User: The target is diadenosine hexaphosphate hydrolase from Rhodobacterales.

Target sequence: MTEGLMKTWTDLVQPLLRRPRQLQVAAICYRDAPLGRQVLLITSRGTGRWIVPKGWPIDGLNAVEAALQEAWEEAGVKARVERAEPAGHFDYDKRHDEGYETPVEAHVFKVCIDRLEDSYPEAGERDRQWFTPEEAANRVQEPGLQAILRQM

Starting nanobody, numbered sequentially along the chain: EVQLVESGGGLVEAGGSLRLSCVASGLTFSDYLMAWFRQVPGQEREFVSHIDSSGGRGYYADSVKGRFTISRDNAKNAMYLQMNELKPDDTAVYYCAAESLSSHSVNPDDLLVFWGQGTQVTVSS

The two are predicted to dock like this:
């Protein structure tokens, strides 16, 4: 009786009292350069931290398509959906303009790109740069993303 | 014109040490991945180590890990390879290589690698 109430509280009530993790999609865009694999990072707006392209799910697109749409908009990446592979997930706290934070789970896809374009929606709003996988891991802040990058 | 010039090679007894240098000109050094490769005649060029533009952590082939240390000094446009506990199997021509990491991106098919002319390292028994 008491154990079942504790389990019910833990399984049903406690999660309702916490904000659930919101889902995002993210893309690790890579190229296999002559001296080794390189991954693309972009700067976040505002703070200028190194991140990967990411965003909310998009109505009418599956997770991979949404991740590649964000890579296009934020980084100018052109890539084929069929070349993308799941690469895990990472957690972070998203800061909103109102000053509060919500927990996010970002599902990661890795993709070998076809090319970068110089004209794209957020060109001029973000920097983009290639890094080795290990250095990319050193630049990003989220431990889960760091682990994914080190396996690239 | 981009030039990479290696120095510091030579003859050394097994167990000894050498320090290789690579000085670069004609490029914005801090925008480049820098690497060391080596080649024994009749074999393919072998990766030894690389270091990203930040100059922080080096990455090493398993055969040299723990014995070799890569570093760079962006103010001097130079990269170094400290080679300790040298073995006869380390005998090779050592090459410096550079590859752009710039966000003004080159399509993957258009990336260029710049190579130095190499410096001979010979480790005697």
């Amino acid at each position: 009786m008491t154990e079942g109430l504790m389990k019910t509280w833990t399984d049903l009530v406690q999660p309702l009292l916490r904000r659930p993790r919101q889902l995002q999609v993210a893309a690790i865009c890579y190229r296999d350069a002559p001296l080794g694999r390189q991954v693309l990072l972009i700067t976040s707006r505002g703070t200028g931290r190194w991140i990967v392209p990411k965003g909310w799910p998009i109505d009418g697109l599956n997770a991979v398509e949404a991740a590649l749409q964000e890579a296009w908009e934020e980084a100018g990446v052109k890539a084929r959906v069929e070349r993308a592979e799941p690469a895990g997930h990472f957690d972070y706290d998203k800061r909103h303009d109102e000053g509060y934070e919500t927990p996010v789970e970002a599902h990661v896809f890795k993709v070998c790109i076809d090319r970068l374009e110089d004209s794209y929606p957020e060109a001029g709003e973000r920097d983009r740069q290639w890094f080795t996988p290990e250095e990319a891991a050193n630049r990003v802040q989220e431990p889960g993303l760091q682990a994914i990058l080190r396996q690239m | 014109e981009v030039q990479l010039v290696e120095s510091g090679g030579g003859l050394v007894e097994a167990g000894g040490s050498l320090r290789l240098s690579c000085v670069a000109s004609g490029l914005t050094f801090s925008d480049y991945l820098m690497a060391w490769f080596r080649q024994v005649p009749g074999q393919e060029r072998e990766f030894v180590s690389h270091i990203d533009s930040s100059g922080g952590r080096g990455y090493y082939a398993d055969s040299v890990k723990g014995r070799f240390t890569i570093s760079r000094d962006n103010a001097k446009n130079a990269m170094y390879l400290q080679m300790n506990e040298l073995k006869p199997d380390d005998t090779a021509v050592y090459y410096c290589a550079a590859e752009s990491l710039s966000s003004h991106s080159v399509n993957p098919d258009d990336l260029l690698v710049f190579w130095g002319q190499g410096t001979q390292v010979t480790v005697s028994s």

Reply: Every structure and every effect on binding described here is a computational prediction, not a measurement.

User: What does E99Y do in the binder's CDR3?

Reply: E99Y is predicted to be very damaging. In the parent, Glu99 lies against the target's Ala33, Pro34 and Leu35, and hydrogen bonds to the Leu35 backbone and to Gln38. With tyrosine, the binder cannot be placed reliably on the target. The bulky ring probably cannot reproduce the fit and hydrogen bonding of the carboxylate, and Glu99 stays.

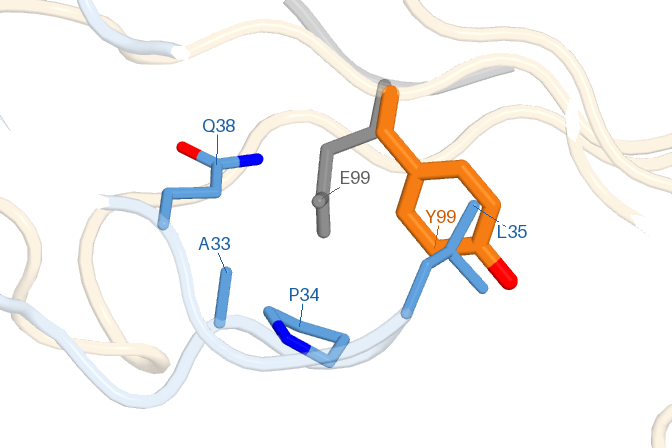
E99Y laid onto the parent's pose, with the old side chain gray, the new one orange, and target residues Ala33, Pro34, Leu35 and Gln38 blue. Dashes in these pictures mark polar contacts in a single prediction; the text goes by what most predictions agree on, which may be fewer bonds.

User: How about L101Y, in the same loop?

Reply: This mutant ranks lower than the parent. Leu101 rests against the target's Gln38 and Trp130, both in strands, and its backbone hydrogen bonds to that of Trp130. Tyr101 keeps only the Gln38 contact. The binder's Ala35 now meets target Leu35, but Glu99 loses its hydrogen bond to that leucine's backbone, which suggests that the larger ring shifts the loop.

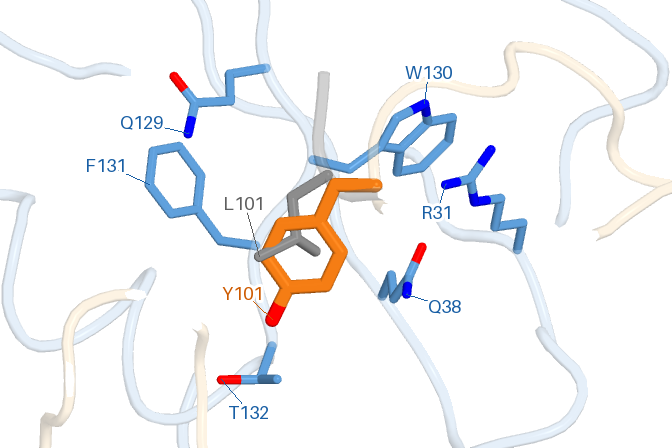
L101Y with nearby target residues, including Gln38, Gln129 and Trp130.

User: What if L101P is combined with S103N, also in CDR3?

Reply: The modelled interface deteriorates sharply, and no dependable binding mode emerges. The binder's Ser103 has no stable contact in the parent, whereas Leu101 pairs its backbone with target Trp130. Proline lacks an amide hydrogen and restricts the backbone, so it is a plausible cause, though the two mutations are not separated.

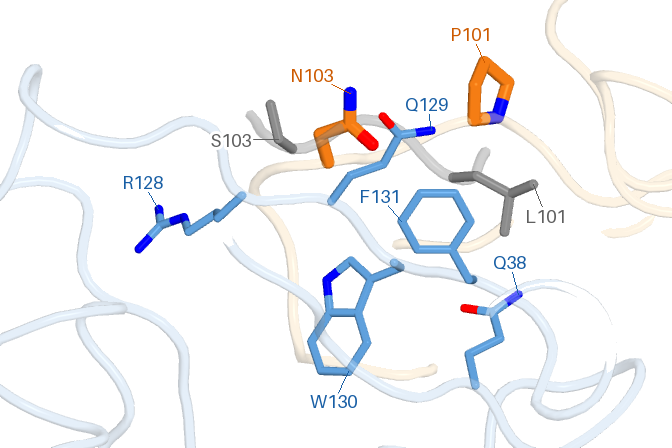
L101P and S103N with target residues Gln38 and Arg128 through Phe131.

User: And L101W on its own?

Reply: L101W is predicted to impair binding severely. Leucine's fit against target Gln38 and Trp130 gives way to a complex too uncertain to interpret. Tryptophan is hydrophobic too, but its broad ring may need more room than this site offers.

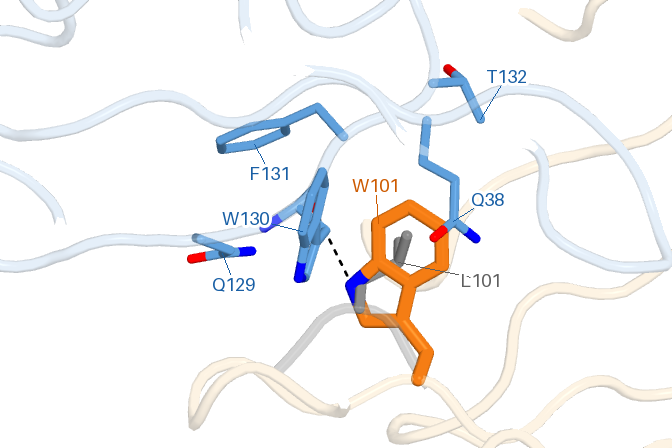
L101W among target residues Gln38, Gln129, Trp130, Phe131 and Thr132.

User: Back at binder position 99, what happens with E99I?

Reply: It ranks far lower than the parent, with no trustworthy placement of the binder. Isoleucine's side chain cannot make glutamate's hydrogen bonds to target Gln38 and the Leu35 backbone. Taken with the tyrosine result, this suggests that covering the target's Ala33 to Leu35 stretch with nonpolar surface is not enough.

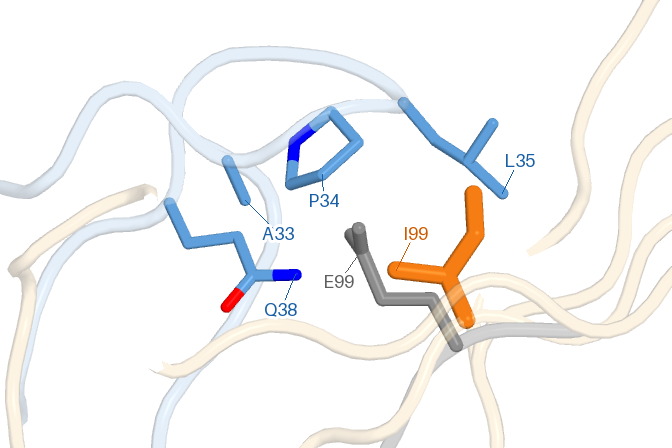
E99I superposed on the parent's pose, beside target residues Ala33, Pro34, Leu35 and Gln38.

User: How does L101I fare?

Reply: The modelled interface deteriorates. Where leucine sits firmly on target Gln38 and Trp130, isoleucine only grazes them, along with Arg31 and Gln129, and the backbone hydrogen bond to Trp130 is gone. The two side chains are the same size, so shape is the likely issue: isoleucine branches right next to the backbone.

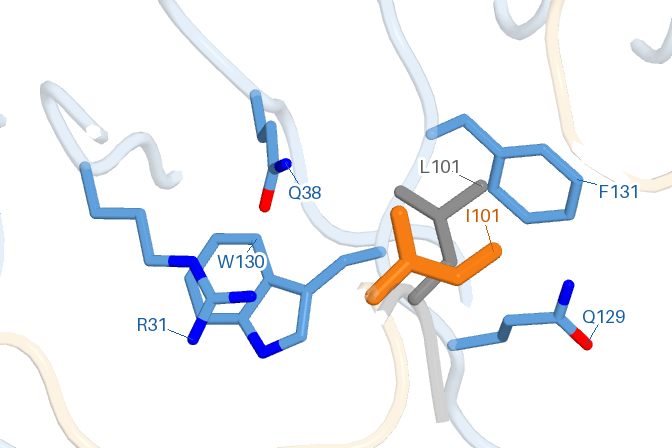
L101I with target residues Arg31, Gln38, Gln129, Trp130 and Phe131.

User: What about L33H in CDR1 together with S103D in CDR3?

Reply: The pair is predicted to be highly damaging, so the starting design remains the parent. The binder's Leu33 only brushes target Leu35 and Thr132, and Ser103 holds no lasting contact, yet the mutant has no convincing docked arrangement. Such sparse contacts do not explain the loss, and neither mutation can be singled out.

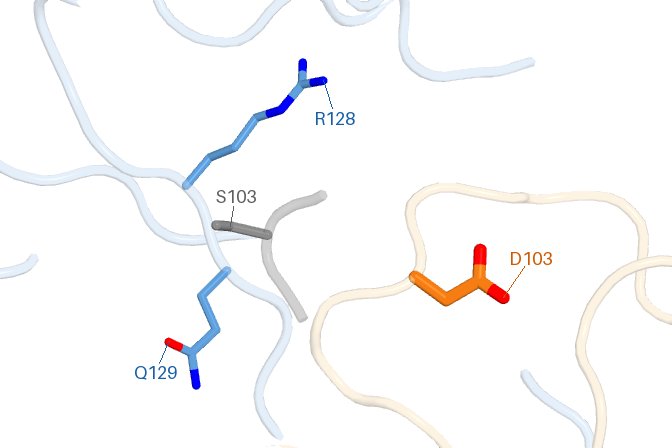
S103D laid onto the parent's pose, near target residues Arg128 and Gln129.

User: What comes of R57N in CDR2 with V106T in CDR3?

Reply: The modelled interface improves, and this mutant becomes the parent. The binder's Arg57 sits near the target's Arg150, another positive charge, while neutral Asn57 lightly touches target Glu135 and Asn138. Val106 skims target Arg31, and Thr106 has no persistent partner. Elsewhere, hydrogen bonds appear between binder Ser54 and target Arg139, and between the binder's Ser100 backbone and target Arg31. Relief of charge repulsion is a reasonable explanation, but the credit belongs to the pair.

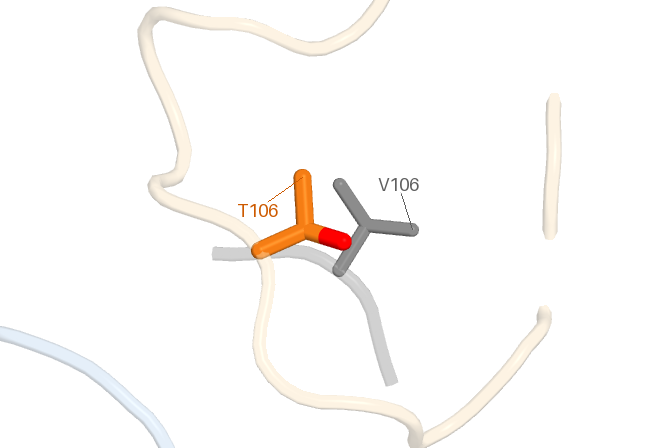
V106T, with no target residue close enough to be drawn.

User: What does S103P do to this parent?

Reply: S103P is predicted to be advantageous and is carried forward. In this parent, Ser103 does engage the target, lying against Arg128 and hydrogen bonding to it through both backbone and side chain. Proline gives up the hydroxyl's bond but keeps the backbone one, and extends the packing to target Gln129. The binder's Leu101 also gains a backbone hydrogen bond to Gln129. The ring may hold CDR3 in a shape that suits this strand.

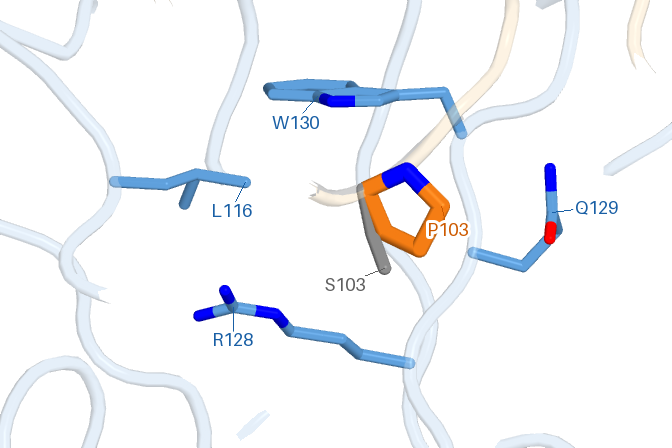
S103P with target residues Leu116, Arg128, Gln129 and Trp130.

User: How does a smaller side chain at 101 do, as in L101V?

Reply: L101V is predicted to impair binding. Valine still meets target Trp130 but loses leucine's packing against Gln38 and its backbone hydrogen bond to Gln129. The binder's Ser100 also loses its backbone bond to Gln38, and a new contact between binder Leu33 and target Leu35 does not compensate. Valine seems too short to span the site, so leucine stays.

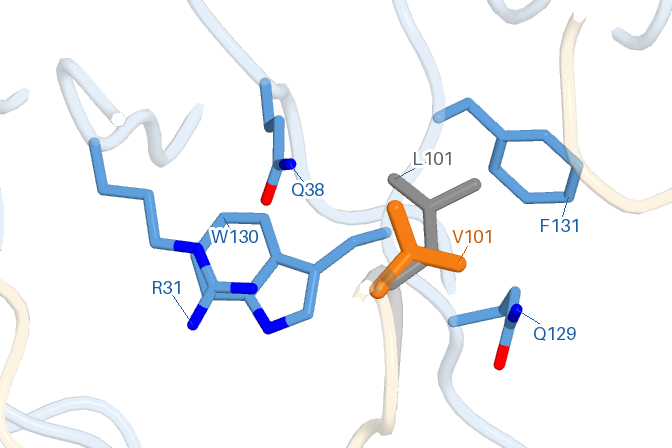
L101V beside target residues including Gln38, Gln129 and Trp130.

User: And D52E in CDR2 with S100R in CDR3?

Reply: This mutant ranks far lower than the parent. Asp52 hydrogen bonds to the backbone of target Thr132 and lies against Glu135. Glu52 keeps both interactions and adds contact with Thr132, but brings its negative charge close to Glu135. Arg100 loses serine's backbone hydrogen bonds to target Arg31 and Gln38 and hardly reaches either, while binder Ser105 picks up target Glu117. The lost bonds, the repulsion or both could be responsible.

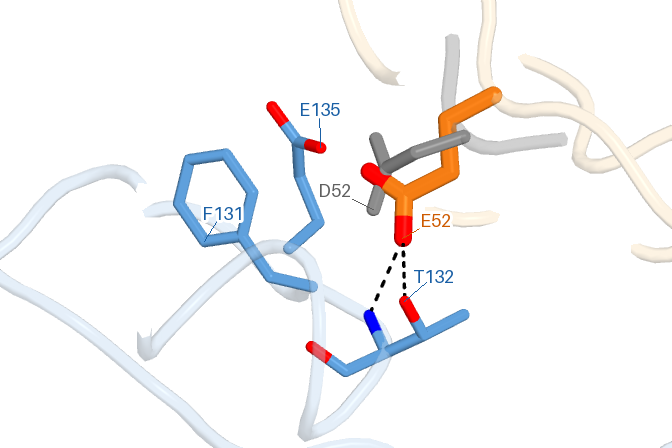
D52E with target residues Phe131, Thr132 and Glu135.

User: What is the effect of V113A, near the end of CDR3?

Reply: V113A is predicted to improve binding, making this the new parent. The binder's Val113 contacts target Pro34 and Leu35, and alanine keeps only Leu35. Meanwhile, binder Pro108 settles against the target's Ile113 and Asp114. Trimming the side chain may let another part of the loop move closer to the target.

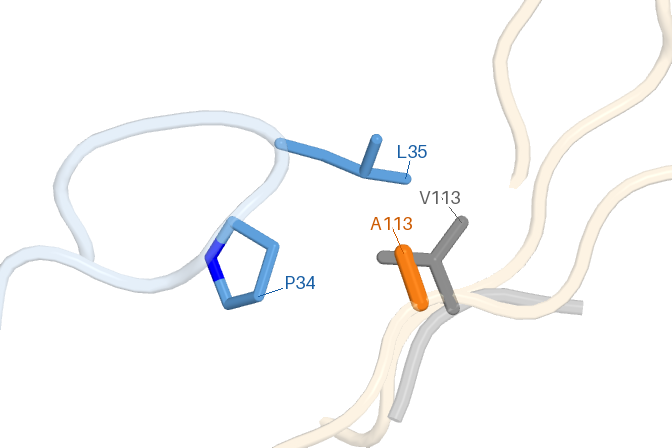
V113A next to target residues Pro34 and Leu35.

User: What about P103Y?

Reply: The modelled interface deteriorates greatly. Pro103 nestles against target Arg128 and Gln129, with a backbone hydrogen bond to Arg128, whereas tyrosine makes only glancing contact with Trp130. The binder's Asp52, Ser100 and Ser105 also lose hydrogen bonds to target Thr132, Arg31 and Asp118, respectively, although binder Ser54 gains one to Glu135. Such widespread changes suggest that a compact residue here helps seat the whole binder, and proline is retained.

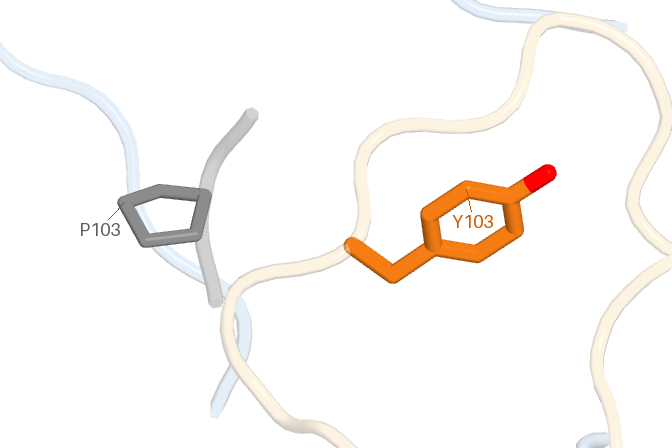
P103Y with the parent laid onto the mutant's pose and no target residue near enough to be drawn.

User: And H104T, next door?

Reply: H104T is predicted to be tolerated, ranking about level with the parent, which is kept. His104 only brushes target Leu116, Asp118 and Arg128, and threonine does the same with the first two. Binder Ser105 gains a hydrogen bond to Asp118 without evident benefit. Neither side chain at 104 appears to contribute much.

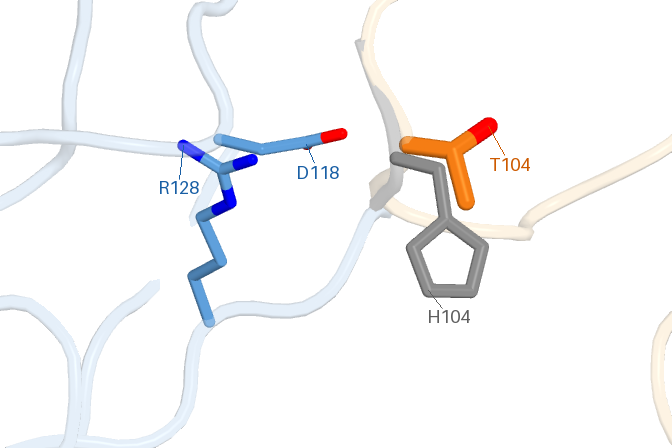
H104T with target residues Asp118 and Arg128.

User: What happens with H50K and D52G together in CDR2?

Reply: The combination is predicted to be damaging and is not kept. In the parent, His50 rests on target Thr132, while Asp52 hydrogen bonds to that threonine's backbone and side chain and lies against both it and Glu135. Lys50 merely grazes target Leu35, Gly36 and Thr132, and Gly52 scarcely reaches Glu135. The binder's Leu33 and Tyr59 also lose their packing against target Thr132 and Glu134, respectively. Removing the like charge near Glu135 apparently does not offset the looser hold on Thr132, though each mutation's share is unknown.

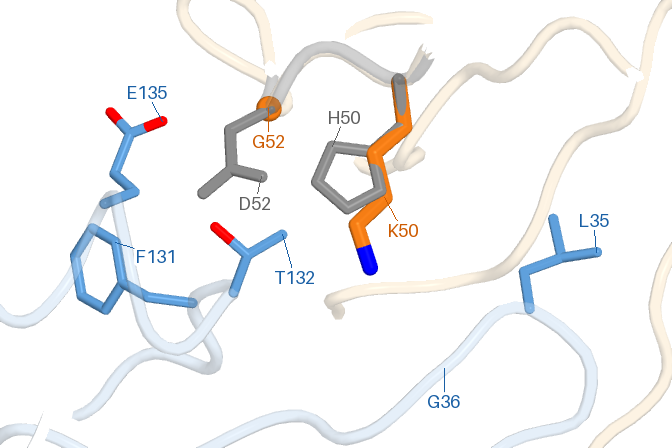
H50K and D52G with target residues Leu35, Gly36, Phe131, Thr132 and Glu135.

User: Which design ranks highest overall, and what does this target want from a binder?

Reply: The best design carries R57N, S103P, V106T and V113A. It ranks far higher than the start, and its interface is predicted with confidence.

Its sequence is: EVQLVESGGGLVEAGGSLRLSCVASGLTFSDYLMAWFRQVPGQEREFVSHIDSSGGNGYYADSVKGRFTISRDNAKNAMYLQMNELKPDDTAVYYCAAESLSPHSTNPDDLLAFWGQGTQVTVSS

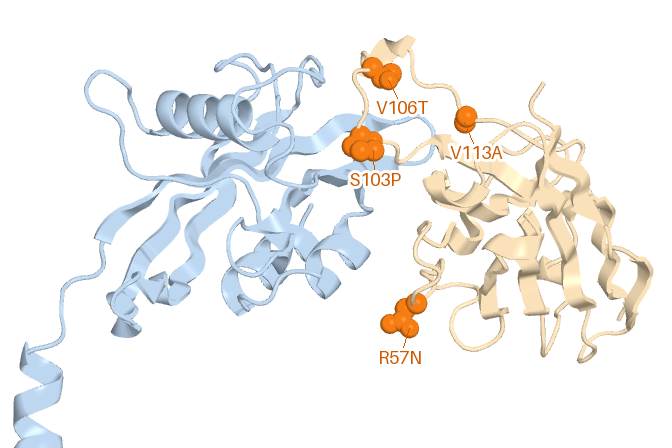
The whole final complex, with the target pale blue, the binder pale orange and the side chains that differ from the start as orange spheres.

The predictions favor a CDR3 that fits closely against the target's Arg31 to Gln38 segment and its Arg128 to Trp130 strand. Binder position 99 does best as glutamate, which hydrogen bonds to the backbone of target Leu35, while the binder's Phe37, Ala97, Ala113 and Trp115 surround that leucine. Position 101 favors leucine, spanning target Gln38 and Trp130. Proline is preferred at 103 and a small alanine at 113, with the backbones of binder Ser100, Leu101, Pro103 and Ser105 supplying hydrogen bonds.

In CDR2, they favor keeping His50 and Asp52 on target Thr132, with Ser54 and Tyr59 hydrogen bonding to the target helix that carries Glu135, Asn138 and Arg139. A neutral Asn57 is favored in the binder, at least when paired with Thr106.

The predictions argue against tyrosine or isoleucine at binder position 99, aromatic or beta-branched residues at 101, and tyrosine at 103. They also disfavor L101P with S103N, L33H with S103D, D52E with S100R, and H50K with D52G, each judged only as a pair.